The binder covers a patch of an Imm40 family immunity protein from Bacteroidota where strands and their neighboring loops present aromatic and aliphatic side chains alongside several acidic ones. Nothing here has been assayed: all structures and effects on binding are model predictions.

The target sequence is: MNDVIWSYSIDKILGSGLSLESLGIKNWALSRQKVLQVLEQFRELQVPILGGDVYRLVNGALRSNYDNWYCDELPNEFLSDFVIRSIDKAKQYIESYNIKKGDDIFFTLVPKV

The starting binder, a 94-residue minibinder, is: MIKEFIERQLSSLSQFLKAGSYRGLIGFALFILKRYGIKIDPELKEKADKVSNGPIPDEELKKILLEAVEKLKEKMPEFSEILEKIKKAIEEAL

Structure prediction before any mutation:
């Protein structure tokens, strides 16, 4: 499918992840290493990240484990400041996430477009 | 403008919904209510906590999200157009 989900640029970056289409969700899930790389690309593109969700890969199927984060905008905040703050919050959440031994954990991002 | 800020925040709810990020959607919606100066009804808060604290069947989730949208429309009638779009998106997603 070549339908645009977020934007051409964002979809190209996220599209290296695992598709959530089997769950009826038009997004991608990325490993911790990959999502941290992707966050730096979004910083360069000035794309704020509103939040994200955590999935576990079990027997070839992604399942939400219902862990999540979000980052709200502030009144009178410049876009460039929101980009920095929202991406830093995502990085902090993902870097500090406790991946239990044997769990295959993936993260999704909700970009603001 | 405060109205424009709230409209941007409400539009972000649809992006959470598109992403299947329902717990993020609930948290973000509660934040909007706080910024608009609306006290959260205890009943709605209890339901939002239920969504946040663990797995919930899709049918129950849908009912909670639709109920929250209706409460938002009651409290913020000037934003009814965007909230109706969010309601329709919830009905299509769930």
């Amino acid at each position: 499918m070549n339908d645009v989900i977020w934007s051409y640029s964002i979809d190209k970056i996220l599209g290296s992840g695992l598709s959530l289409e089997s769950l009826g969700i038009k997004n991608w899930a990325l490993s911790r290493q990959k999502v941290l790389q992707v966050l730096e690309q979004f910083r360069e593109l000035q794309v704020p990240i509103l939040g994200g969700d955590v999935y576990r890969l079990v027997n070839g199927a992604l399942r939400s484990n219902y862990d999540n984060w979000y980052c709200d905008e502030l009144p009178n905040e410049f876009l460039s400041d929101f980009v920095i703050r929202s991406i830093d919050k995502a990085k902090q959440y993902i870097e500090s996430y406790n991946i239990k031994k044997g769990d295959d954990i993936f993260f999704t991002l909700v970009p603001k477009v | 403008m405060i109205k424009e800020f709230i409209e941007r925040q409400l539009s972000s709810l649809s992006q959470f919904l598109k992403a299947g990020s329902y717990r993020g959607l609930i948290g973000f919606a509660l934040f909007i209510l706080k910024r608009y100066g609306i006290k959260i009804d205890p009943e709605l808060k209890e339901k939002a906590d239920k969504v946040s604290n663990g797995p919930i069947p899709d049918e129950e989730l849908k009912k909670i999200l639709l109920e929250a949208v209706e409460k938002l429309k009651e409290k913020m009638p000037e934003f009814s157009e965007i909230l109706e779009k969010i309601k329709k998106a919830i009905e299509e997603a769930l």

The binder makes contact mainly through its first two helices and the loop between them. Each round mutates the parent sequence, the best design so far.

The first round changes Q to S at position 15, in helix 1. In this binder, the mutation is not predicted to alter binding. Glutamine lies against target W6 and L50 and hydrogen bonds to the backbone of V113, whereas the shorter serine reaches only W6. The lost contacts seem to contribute little, and the parent sequence stays.

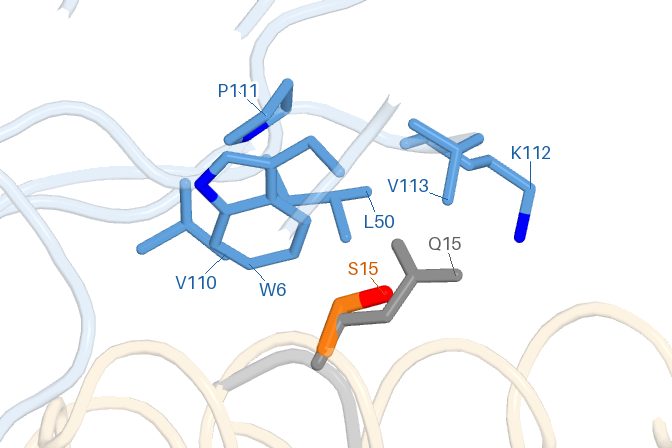
Q to S at position 15 near target W6, L50 and V113, with the old side chain gray, the new one orange and target residues blue. These views use one predicted model apiece and draw its polar contacts as dashes; the description keeps to bonds found in a majority of the models.

Round 2 changes G to K at position 27, in helix 2. Taken on its own, this appears to favor binding in the model. Glycine only grazes target Y70. Lysine lays its long chain against N68 and Y70 and hydrogen bonds to N68, probably making use of empty space. Binder R35 also gains a hydrogen bond to the backbone of target E73. K27 enters the parent sequence.

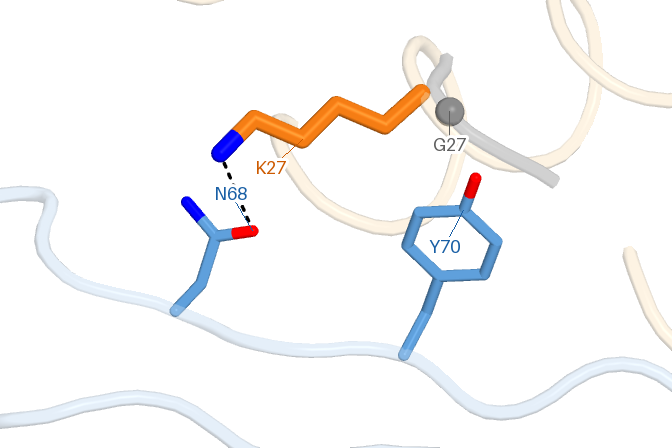
G to K at position 27, with target N68 and Y70.

Round 3 combines Q to P at position 9 with A to D at position 19, both in helix 1. Incorporating them is expected to reduce affinity sharply, and no reliable complex emerges. In the parent, Q9 brushes target E73, while A19 nestles against W6 and V110. Proline can disrupt a helix, and aspartate would put a charge against hydrophobic side chains, so either could be responsible.

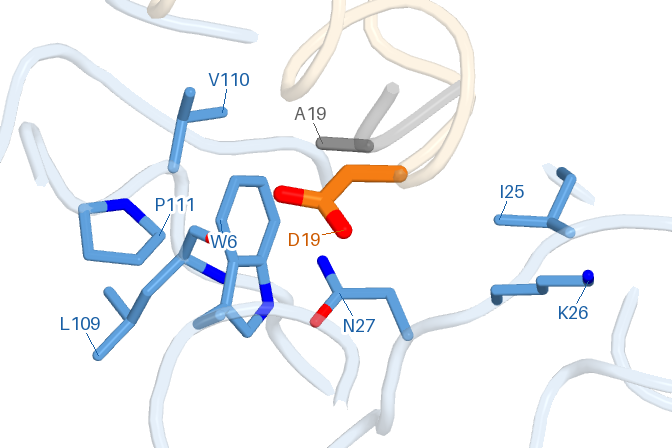
A to D at position 19, overlaid on the earlier pose, with target W6, L109 and V110.

Round 4 changes S to Y at position 21, in the loop after helix 1. In this binder, the mutation greatly reduces predicted binding and leaves the placement uncertain. Serine hydrogen bonds to target D53. Tyrosine also has a hydroxyl, but carries it beyond a bulky ring that probably cannot fit the same space.

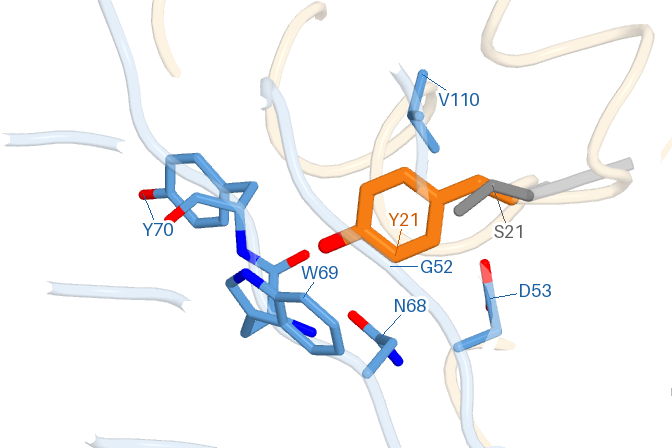
S to Y at position 21, overlaid on the earlier pose, with target D53, N68 and Y70.

Round 5 pairs Q to E at position 9 with R to F at position 35, in helix 2. Together, they appear to disfavor modelled binding strongly. E9 brings a negative charge near target D72, while F35 gives up arginine's salt bridge to D72 and its contacts with E73 and P75. The binder shifts, and its F5 loses hold of target E73, L74 and P75. Making the binder more negative beside an acidic loop is a plausible cause, though neither mutation is isolated.

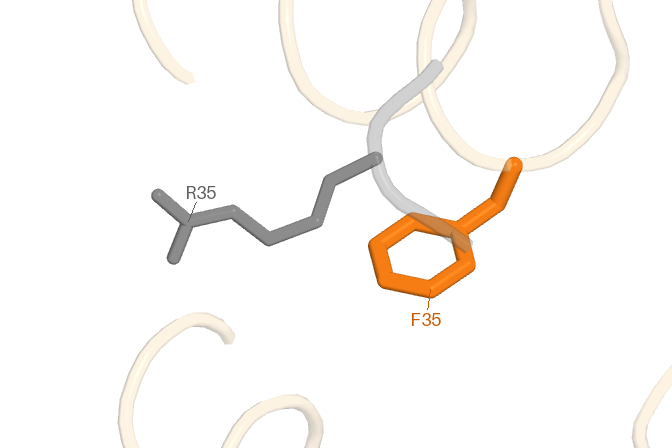
R to F at position 35, with the old binder overlaid on the new pose.

Round 6 combines R to K at position 8, in helix 1, with S to V at position 21. Incorporating both is predicted to lower affinity severely, with no dependable binding arrangement. In the parent, R8 forms a salt bridge with target E73. Lysine preserves that charge, but valine cannot replace serine's hydrogen bond to D53. Given round 4, position 21 is the likelier culprit, although K8 may contribute.

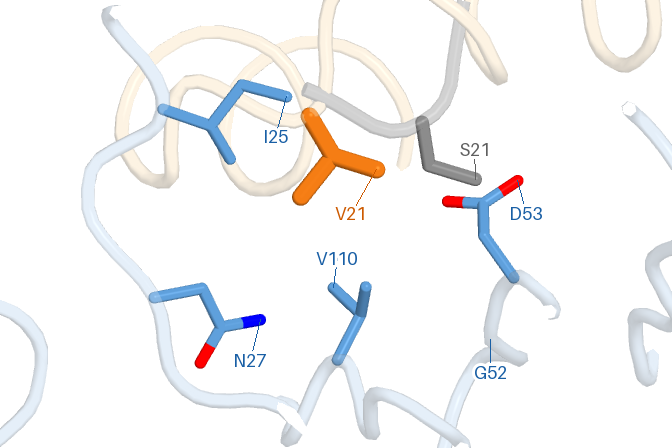
S to V at position 21, with target I25, D53 and V110.

Round 7 changes G to Y at position 24, in helix 2. In this binder, the mutation causes a large drop in predicted binding. Glycine only skims target N68, whereas tyrosine rests against Y70 and hydrogen bonds to D72. However, binder F16 loses Y70, and binder S12 loses L50 and K112. The ring probably acts as a wedge, making its own contacts while disturbing the overall fit.

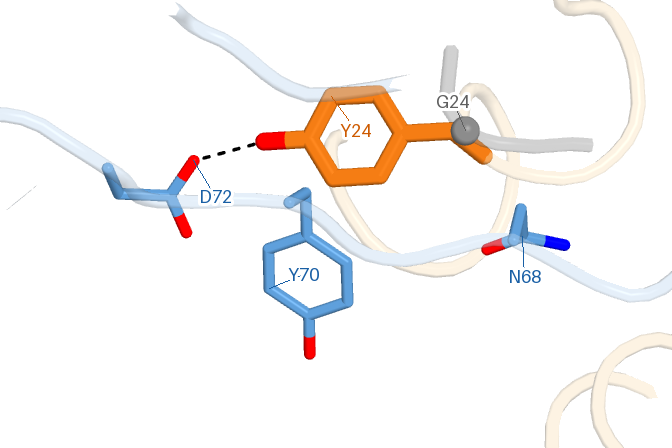
G to Y at position 24, with target N68, Y70 and D72.

Round 8 changes R to W at position 23, in helix 2. Taken on its own, this appears to disfavor computed binding heavily. Both side chains lie against target Y66, and the only loss is the hydrogen bond from binder R35 to target E73. The contacts do not explain so large an effect, though arginine's charge or flexibility may matter.

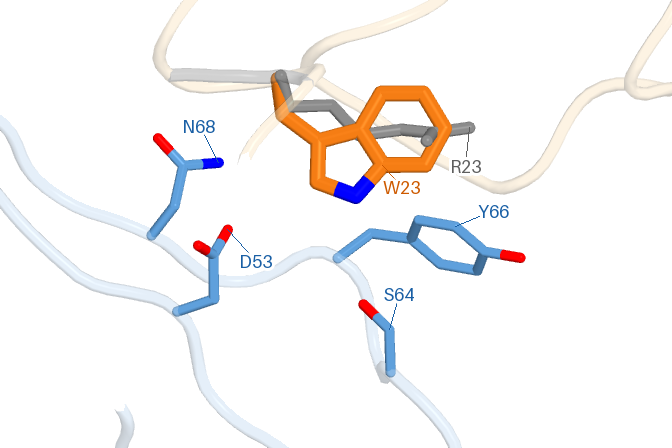
R to W at position 23, with target D53, Y66 and N68.

Round 9 changes F to V at position 5, in helix 1. Incorporating it is not expected to alter affinity. Phenylalanine spans target E73, L74 and P75, while valine retains only P75. Binder Q9, S12 and F28 pick up contacts with E73, perhaps compensating, as R35 loses its bonds to D72 and E73. The parent keeps F5.

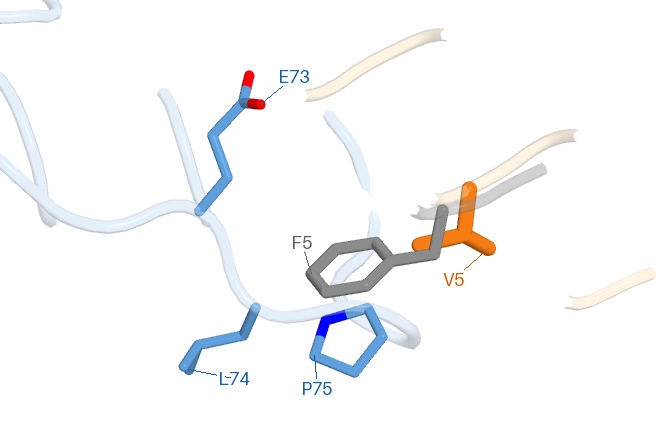
F to V at position 5, with target E73, L74 and P75.

Round 10 changes G to T at position 20, in the loop after helix 1. In this binder, the mutation weakens predicted binding drastically, and the complex cannot be placed with confidence. Glycine makes only glancing contact with target I25 and Y55. A branched side chain may crowd this spot or prevent a backbone turn that glycine allows.

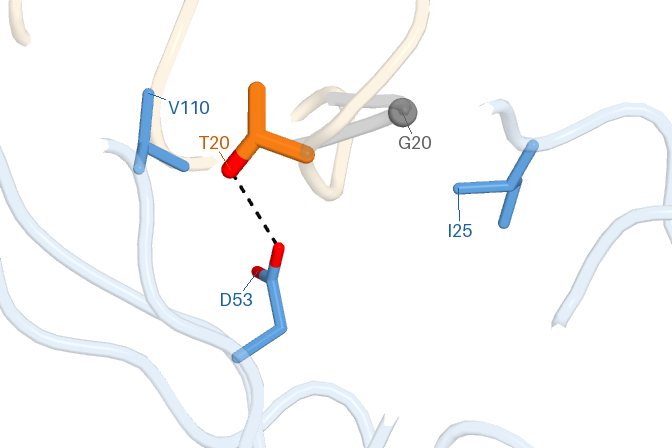
G to T at position 20, with target I25, D53 and V110.

Round 11 changes F to W at position 5. Taken on its own, this appears binding-neutral in the model. Tryptophan keeps phenylalanine's contacts with target L74 and P75 and hydrogen bonds to the E73 backbone. Binder Q9 also bonds to E73, while R35 again releases D72 and E73. Position 5 seems to accept hydrophobic residues of quite different sizes, and the parent is unchanged.

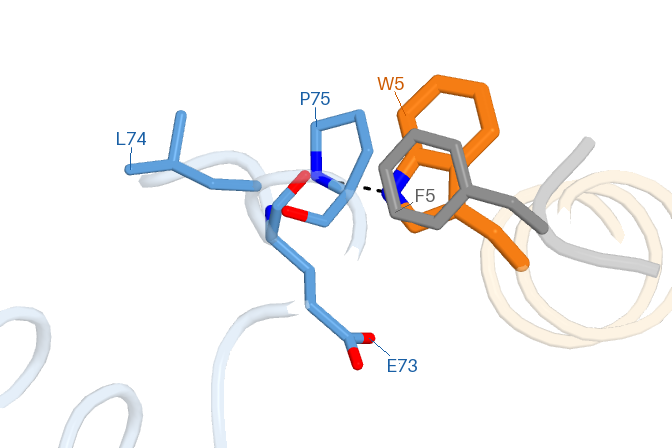
F to W at position 5, with target E73, L74 and P75.

Round 12 combines Q to Y at position 15 with I to K at position 82, in helix 5. Incorporating the pair is predicted to boost affinity. In the current parent, Q15 touches only target W6 and L50. Tyrosine keeps both, extends across K112 and V113, and hydrogen bonds to the V113 backbone. Position 82 has no lasting target contact before or after, so the ring's broader coverage is the likelier explanation, though it is not tested alone. Both mutations join the parent sequence.

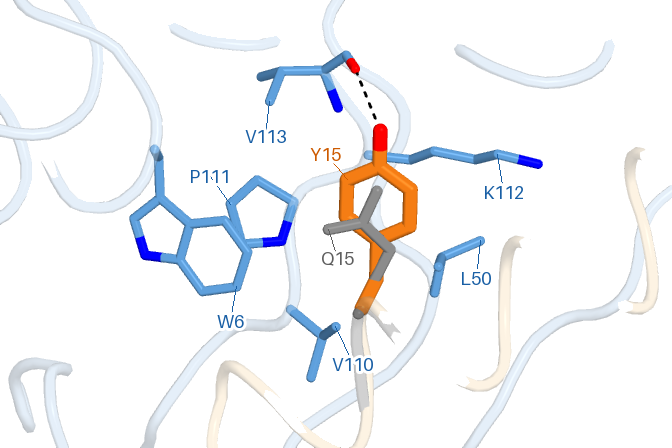
Q to Y at position 15, with target W6, L50, K112 and V113.

Round 13 pairs G to Q at position 24 with F to I at position 28, in helix 2. In this binder, they reduce predicted binding. Glutamine hydrogen bonds to target D53 and the backbones of G52 and W69, and touches N68 and Y70. Isoleucine, however, leaves Y70 and only grazes D72, both of which phenylalanine covered. Binder S12, K27 and R35 also lose contacts. Crowding at position 24 would fit round 7, but I28 may share the blame.

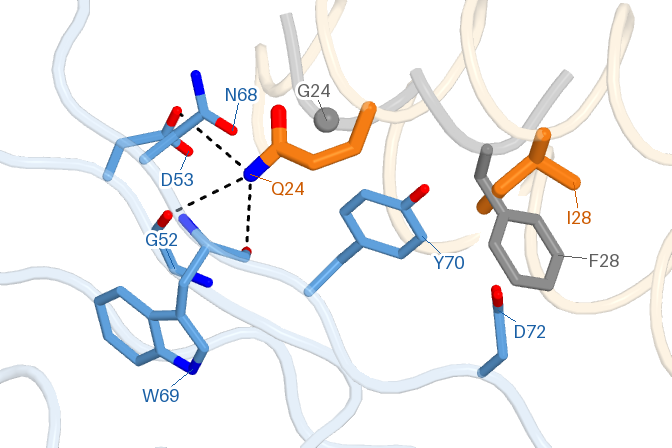
G to Q at position 24 and F to I at position 28, with target D53, N68, Y70 and D72.

Round 14 combines Y to F at position 15 with F to Y at position 28. Taken together, these appear neutral for predicted binding. F15 covers the same target residues as tyrosine but lacks the hydrogen bond to V113, and Y28 still lies against target Y70 and D72. Unless the effects cancel, hydroxyls matter little at either site. The parent sequence stands.

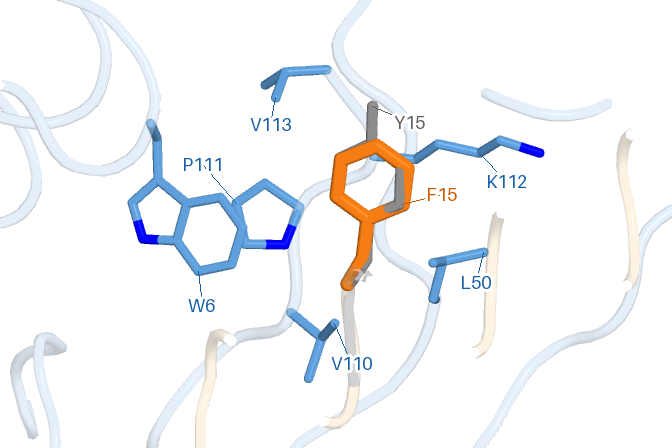
Y to F at position 15, with target W6, L50, K112 and V113.

Round 15 changes V to A at position 51, in helix 3. Incorporating it is expected to boost affinity. Neither residue makes sustained contact with the target, but the backbone of neighboring binder S52 gains a hydrogen bond to target N68. The smaller side chain may let helix 3 settle closer. A51 is carried forward.

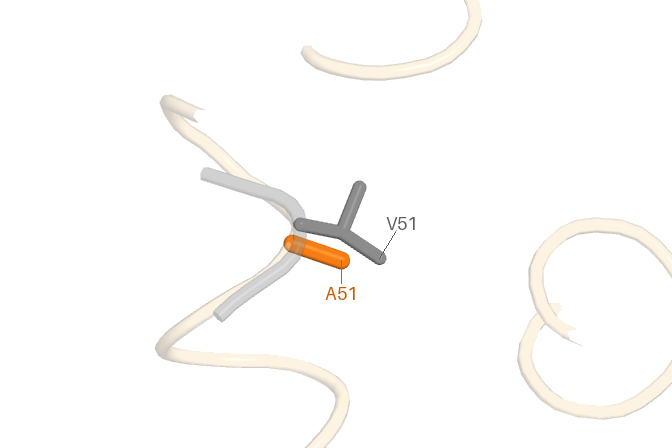
V to A at position 51 of the binder.

Round 16 pairs N to S at position 53, in helix 3, with P to G at position 55, in the following loop. In this binder, they lower predicted binding. Serine loses asparagine's light contact with target Y66 and N68, and glycine only brushes Y66, against which proline rested. Lost packing and a looser loop could both contribute, so the parent retains N53 and P55.

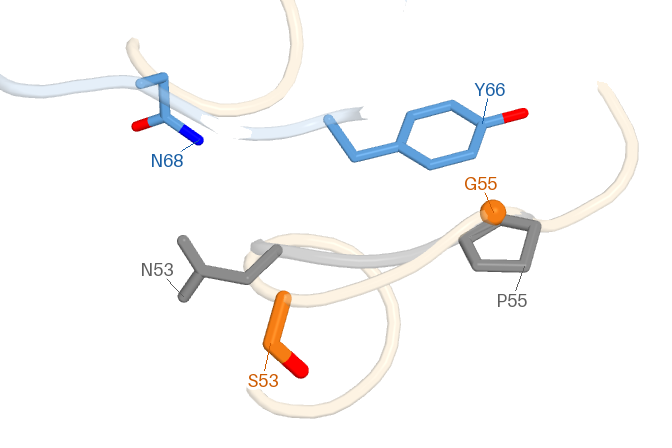
N to S at position 53 and P to G at position 55, with target Y66 and N68.

Round 17 changes F to V at position 28. Taken on its own, this appears to leave modelled binding unchanged. Valine keeps target Y70 but loses D72. Binder F16 gains target G51, while binder R8 and S12 lose their hydrogen bonds to K112, and S12 leaves L50. The ring thus seems dispensable, which points toward Q24 as the problem in round 13. F28 remains in the parent.

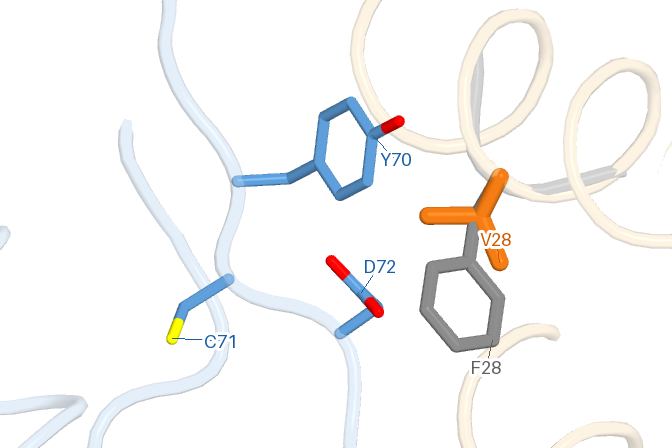
F to V at position 28, with target Y70, C71 and D72.

The best design comes from round 15 and carries Y15, K27, A51 and K82. It is predicted to bind far better than the starting binder, with a confidently modelled interface.

Its sequence is: MIKEFIERQLSSLSYFLKAGSYRGLIKFALFILKRYGIKIDPELKEKADKASNGPIPDEELKKILLEAVEKLKEKMPEFSEKLEKIKKAIEEAL

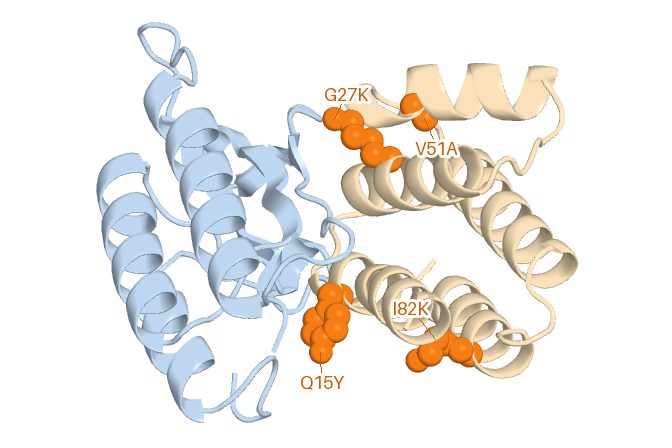
The final complex, with the target pale blue, the binder pale orange and side chains that differ from the start as orange spheres.

Against this target, the predictions favor hydrophobic coverage of W6, L50, Y70 and V110, supplied by binder F16, A19 and an aromatic residue at position 15. They also favor engaging target N68, through a long lysine at position 27 and through the S52 backbone, apparently helped by a small residue at position 51. Binder R23 and P55 are worth keeping against target Y66. Positions 5 and 28 tolerate both smaller and larger side chains, provided some nonpolar surface remains.

The most demanding stretch appears to be the binder's first loop and the start of helix 2, where the predictions favor glycine at positions 20 and 24 and a small hydrogen-bonding serine at position 21, facing target D53. Added bulk is best avoided there, even when it creates new contacts. On the weaker evidence of paired mutations, so are proline within helix 1, a charge at position 19, and extra negative charge near target D72 and E73, which the best design meets with R35 and R8.